# Mutating a minibinder against an endonuclease

The target is an endonuclease: MKIVWHSLPDFPDYEINRMGQIRRKSTGRVLKPFDDRRGYLRVSLNGKNVKVHILVAKMFVPNPHGYPIVDHKKGNKHDNRASQLEWCTIAENTRRAHALGLYPPPQEER

The starting minibinder is: SKLERELAELDGMTDEEQTALAKEIAKTDPLVADQLQSMLDDGYGPKRRQEITVAIIRVYFEYQAELAAQ

Computed backbone of the complex, before any changes:
């Protein structure tokens, strides 16, 4: 499968692909993301820590209705492929998070 | 109803009161905490941030009302 790299408009020294990888344009070196306290992957771009899924969604996932939230379709915050992301309303984000059990009150599921 | 009162109170709050309420909810609701942080990370301007904050609170109240009805 061929990987197509696109320049990030707000960070022109960097490129991004639909698999959620980001590289420095000048060296081609793919950045290693780090996990934040809430499970989201981030990269440092010119000293700014930016969430990978937001970058991917802004580049590759249409948002014609102007929805405020990028959500992981299956709740896997480390899977930042464009195909796994969607823009959604606060209501849909809430319902999906609860349906997938992402924020359980405590429990004993078994 | 309780939901109708909560929404009316929300509509009567200043922007600062609404922001404080969202932060208070986020102390005990990690989904709301993530939604607020995502909004801040996305870099919306002040007007849009306030609209999203109100939506977060409104959806929180509506979801709590649905749970209470079950």

All structures and binding outcomes here are computed predictions, not measurements.

## Step 1: L31->M

What happens when methionine replaces leucine in the binder's helix 3?

The design is predicted to bind worse. L31 nestles against the target's T94, A97, H98 and Y103, and methionine keeps all but H98, suggesting that branched leucine fills this patch more fully.

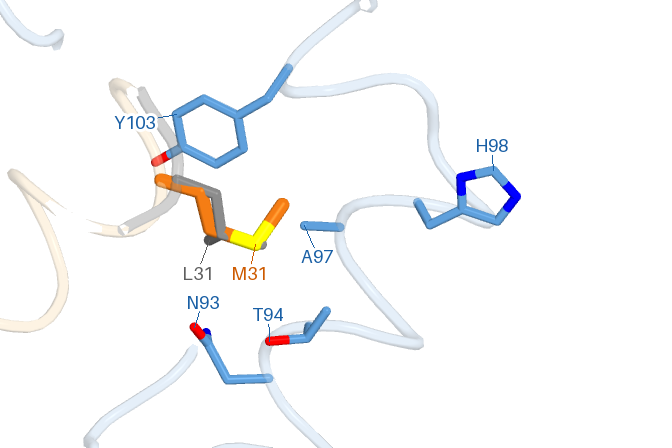
L31->M near target N93, T94, A97, H98 and Y103, with the old side chain gray, the new one orange and target residues blue. Dashes in these pictures mark polar contacts in a single prediction; only those that persist from model to model count as bonds in the text.

## Step 2: I52->V

Does trimming this helix 4 side chain matter?

Predicted binding hardly changes, so I52 stays. Both residues touch the target's P68, and isoleucine's extra carbon seems to add little.

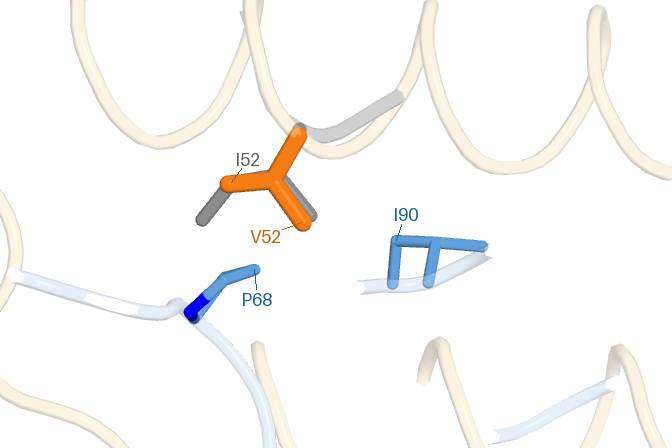
I52->V with target P68 and I90.

## Step 3: Q35->K

How does lysine fare in place of this helix 3 glutamine?

It is expected to bind much worse. Q35 hydrogen-bonds to the target's N93 and T94, whereas with lysine the complex cannot be modelled reliably. A neutral amide that both donates and accepts hydrogen bonds may be needed here.

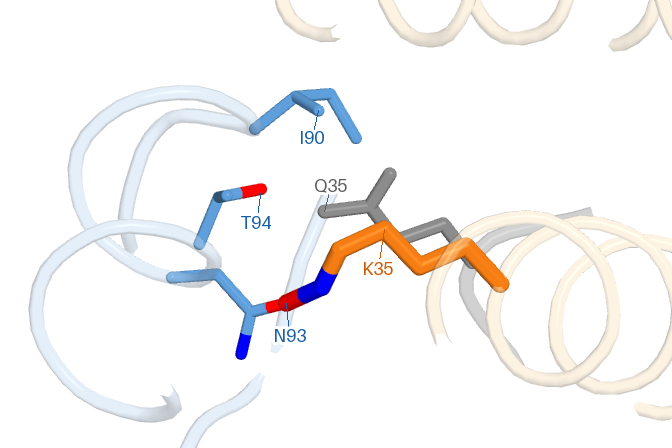
Q35->K with target I90, N93 and T94.

## Step 4: V59->P

What does proline do in helix 4?

The model predicts much worse binding. V59 rests on the target's I90, A91 and T94. Proline loses I90, and the backbone hydrogen bond between binder D42 and target K58 also disappears. Lacking a backbone NH, proline may distort the helix.

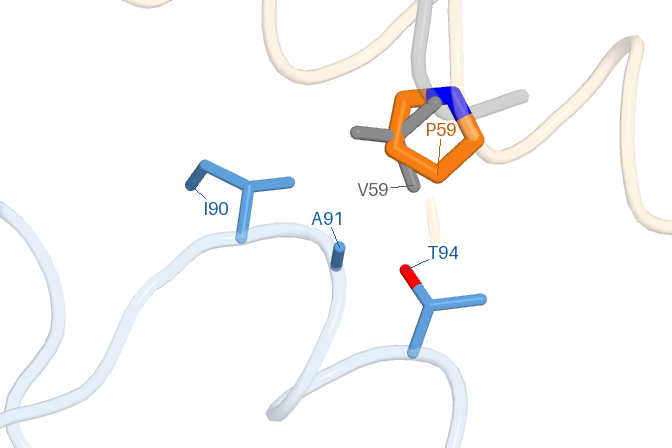
V59->P with target I90, A91 and T94.

## Step 5: Q37->E

What follows when this helix 3 amide becomes an acid?

The design is predicted to bind better and becomes the running best. Q37 only grazes the target's K51, while glutamate lies against it and forms salt bridges with target R38, R42 and K51. These attractions apparently outweigh repulsion from the target's nearby D36.

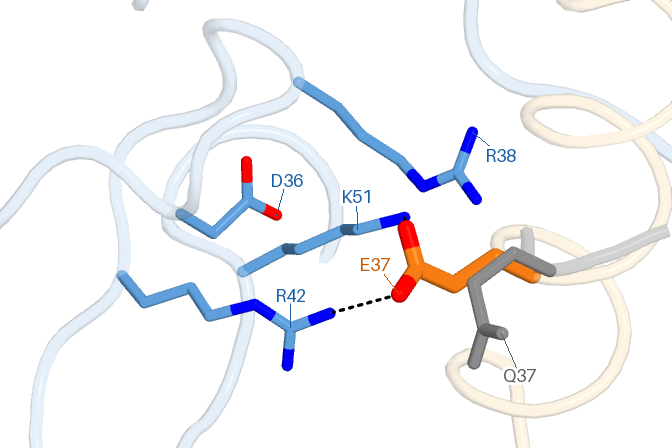
Q37->E with target D36, R38, R42 and K51.

## Step 6: V59->A

How does alanine compare with valine in helix 4?

Predicted binding is worse than for the running best. Alanine keeps the target's T94 but falls short of I90 and A91. Binder I52 and A55 now touch I90, evidently without making up the loss.

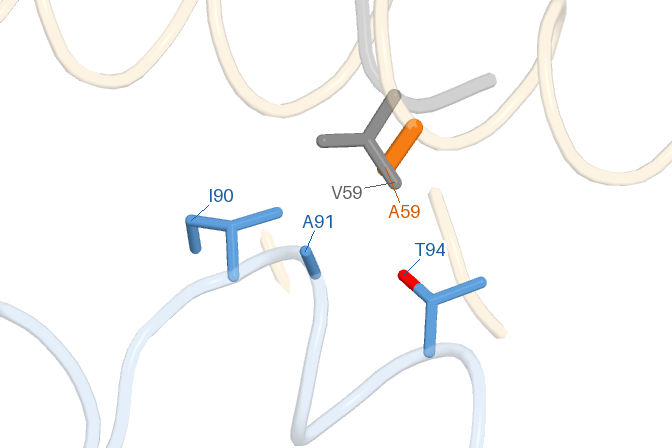
V59->A with target I90, A91 and T94.

## Step 7: Y63->W

Does a larger ring in helix 4 change anything?

The design is expected to bind about as well, and Y63 remains. Tyrosine leans on the target's T94 and H98. Tryptophan stays against H98 and hydrogen-bonds to it but gives up T94, seemingly an even trade.

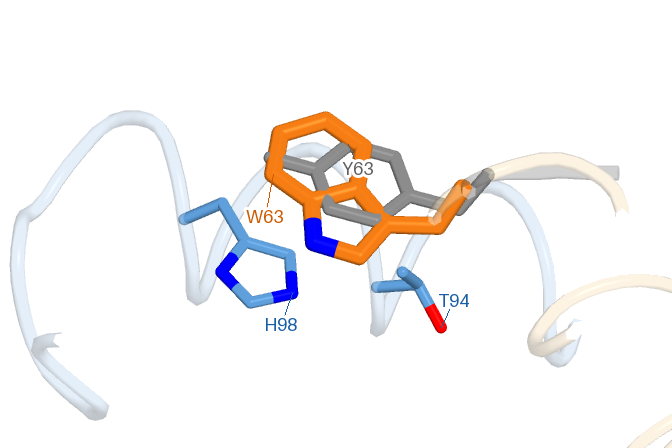
Y63->W with target T94 and H98.

## Step 8: I56->H

What is the effect of histidine at this helix 4 position?

It is predicted to bind worse. Like isoleucine, it touches the target's I90, but a polar ring probably suits that nonpolar partner less. Farther away, binder E37 loses its salt bridge with target R38, though E37 and binder S38 gain other contacts.

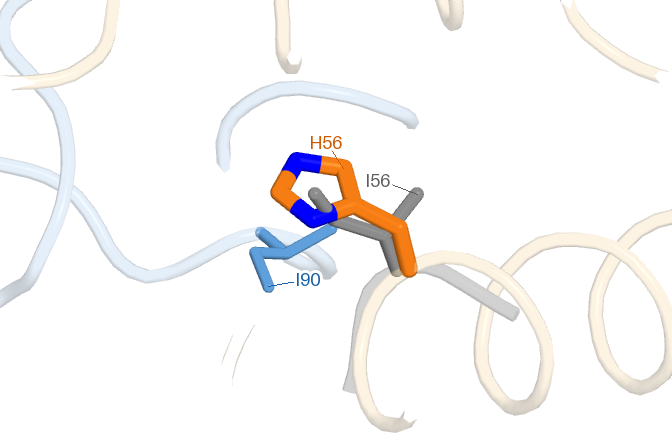
I56->H with target I90.

## Step 9: I56->L

And if the same isoleucine becomes leucine?

Much worse binding is predicted. I56 sits against the target's I90, but the leucine variant yields no trustworthy arrangement to compare. The contacts cannot explain so large an effect from an isomer, though with step 8 it suggests that isoleucine's shape matters.

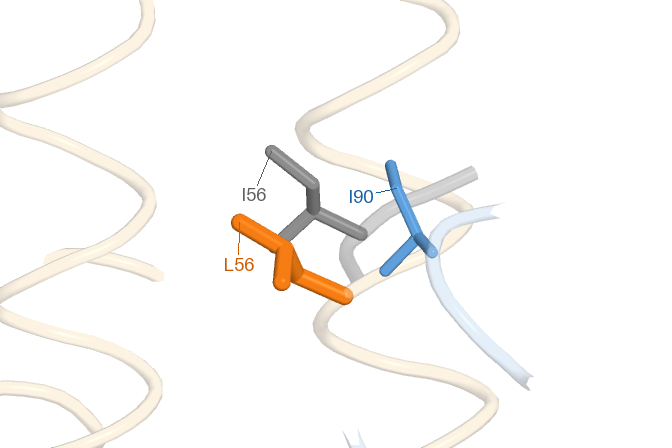
I56->L with target I90.

## Step 10: V59->M

How does a longer side chain do at position 59?

This design is computed to bind much worse. Methionine touches target I90, A91 and T94, as valine does, but binder D42 loses its backbone hydrogen bond with target K58, and binder Y63 leaves T94. The extra length may shift the binder. Given the proline and alanine results, this site seems sized for valine.

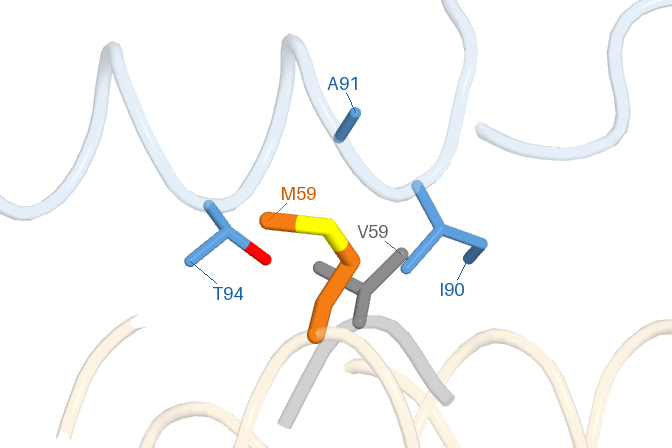
V59->M with target I90, A91 and T94.

## Step 11: L31->F

What does an aromatic ring do in place of this helix 3 leucine?

The prediction is much worse binding. Phenylalanine trades the target's H98 for N93, and binder P30 and D34 lose their contacts with target Y103, including D34's hydrogen bond. The ring may crowd its neighbours, and like methionine it misses H98.

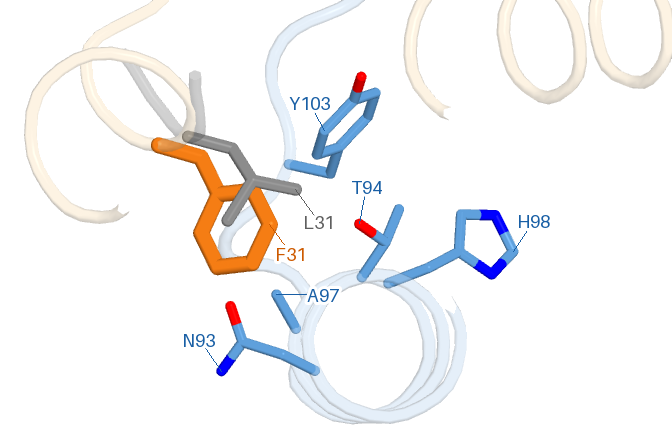
L31->F with target N93, T94, A97, H98 and Y103.

## Step 12: E37->V

How does valine compare with the glutamate from step 5?

Valine is expected to bind worse. It touches only the target's R38, and the salt bridges with R38, R42 and K51 vanish. Escaping repulsion from target D36 appears to be poor compensation.

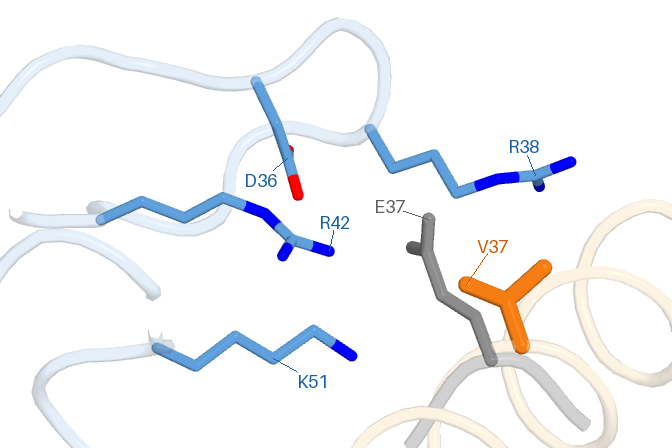
E37->V with target D36, R38, R42 and K51.

## Step 13: A55->S

Does adding a hydroxyl here in helix 4 matter?

Predicted binding is essentially unchanged, and A55 stays. Either residue merely brushes the target's I90, so the position probably contributes little.

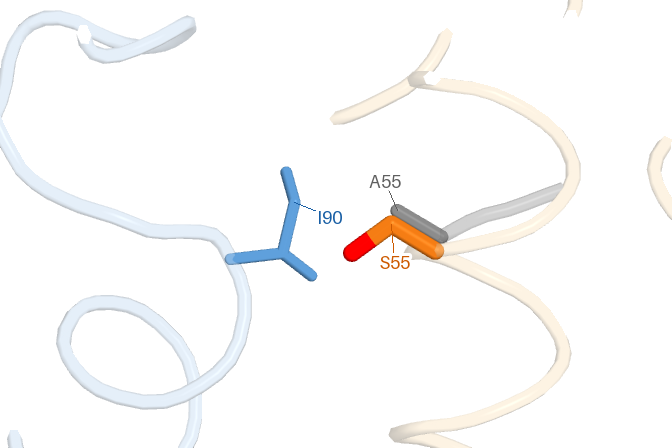
A55->S with target I90.

## Step 14: S38->E

What happens when this helix 3 serine becomes glutamate?

The model predicts better binding, and the mutation joins E37 in the running best. Serine scarcely reaches the target's K51, I54 and I69. Glutamate lies along target I54, I69 and V70 and hydrogen-bonds to H53 and the V70 backbone. Its length likely lets its carbons cover nonpolar surface while its tip finds polar partners.

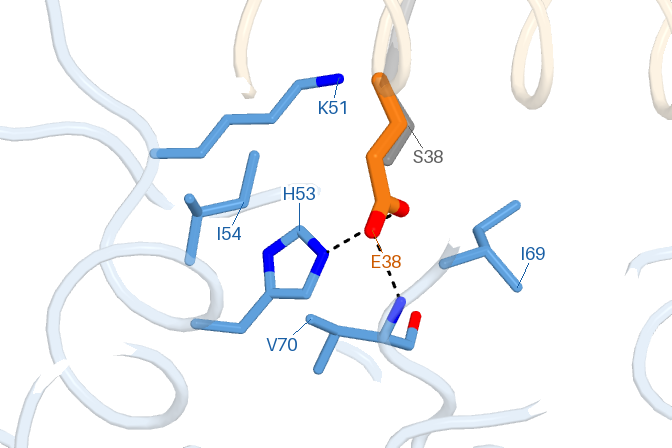
S38->E with target K51, H53, I54, I69 and V70.

## Step 15: Y63->H

How does a smaller ring fare at position 63?

It is predicted to bind about the same, so tyrosine is kept. Like tryptophan, histidine loses the target's T94 while touching and hydrogen-bonding to H98. Rings of different sizes seem acceptable here.

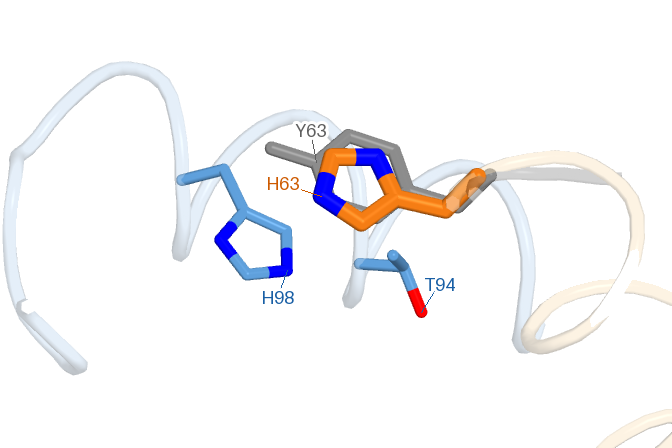
Y63->H with target T94 and H98.

## Step 16: E37->Y

What does tyrosine do at position 37?

Computed binding is worse. Salt bridges with the target's R42 and K51 give way to hydrogen bonds with D36 and R42 and contact with D36, R38, Y40 and K51. Binder E38 also loses its snug contact with target V70. As glutamine and valine also trail glutamate, charge seems to matter more here than surface covered.

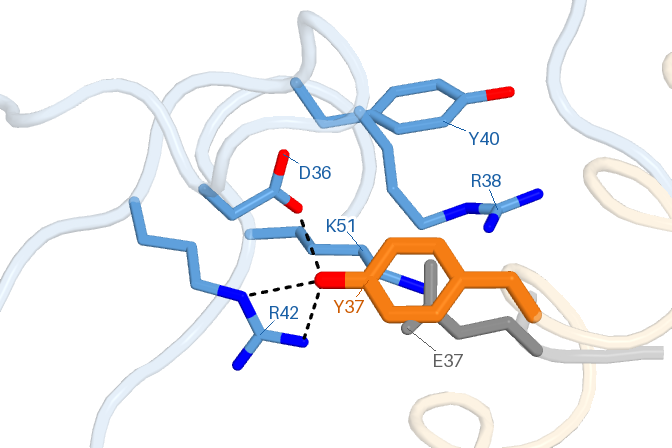
E37->Y with target D36, R38, Y40, R42 and K51.

## Step 17: D42->L

What follows when this helix 3 aspartate becomes leucine?

The design is predicted to bind better and becomes the running best. D42 touches the target's I54 and shares a backbone hydrogen bond with K58. Leucine drops that bond but settles among target I54, K58, I69 and W87. Filling this largely nonpolar patch apparently outweighs both that loss and the loss of binder D41's salt bridge with target R42.

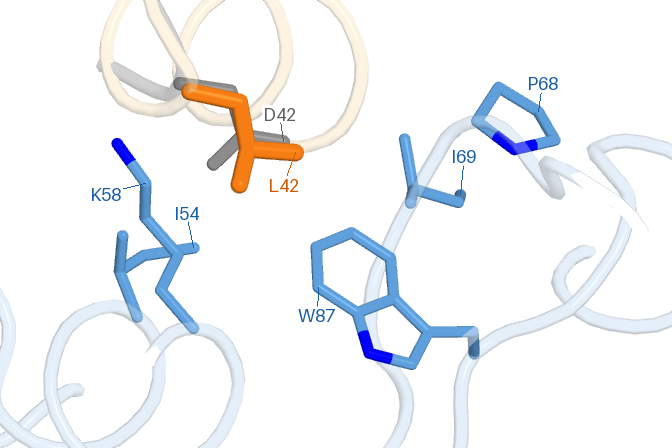
D42->L with target I54, K58, P68, I69 and W87.

## The final design

The best design overall carries Q37->E, S38->E and D42->L and is predicted to bind much better than the start: SKLERELAELDGMTDEEQTALAKEIAKTDPLVADQLEEMLDLGYGPKRRQEITVAIIRVYFEYQAELAAQ

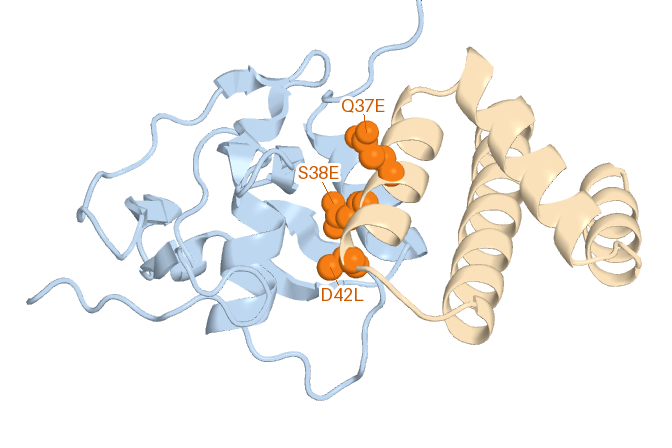
The final complex, with the target pale blue, the binder pale orange and side chains that differ from the start as orange spheres.

## What this target wants from a binder

On the binder's helix 3, the predictions favor glutamate at 37 facing the target's R42 and K51, glutamate at 38 reaching H53 and the V70 backbone, and leucine at 42 against I54, I69 and W87. They also favor keeping L31 beside target H98 and Y103, and Q35 bonded to N93 and T94. Binder D34 and D41 supply further salt bridges but were not varied.

On helix 4, the predictions favor the branched, nonpolar I56 and V59 against the target's I90. Positions 52, 55 and 63 tolerate the substitutions tried, without predicted gain.

The changes to avoid, by these predictions, are removing the charge at 37, placing lysine at 35, and altering the size or shape of the side chains at 31, 56 and 59, where even a similar nonpolar residue can be costly.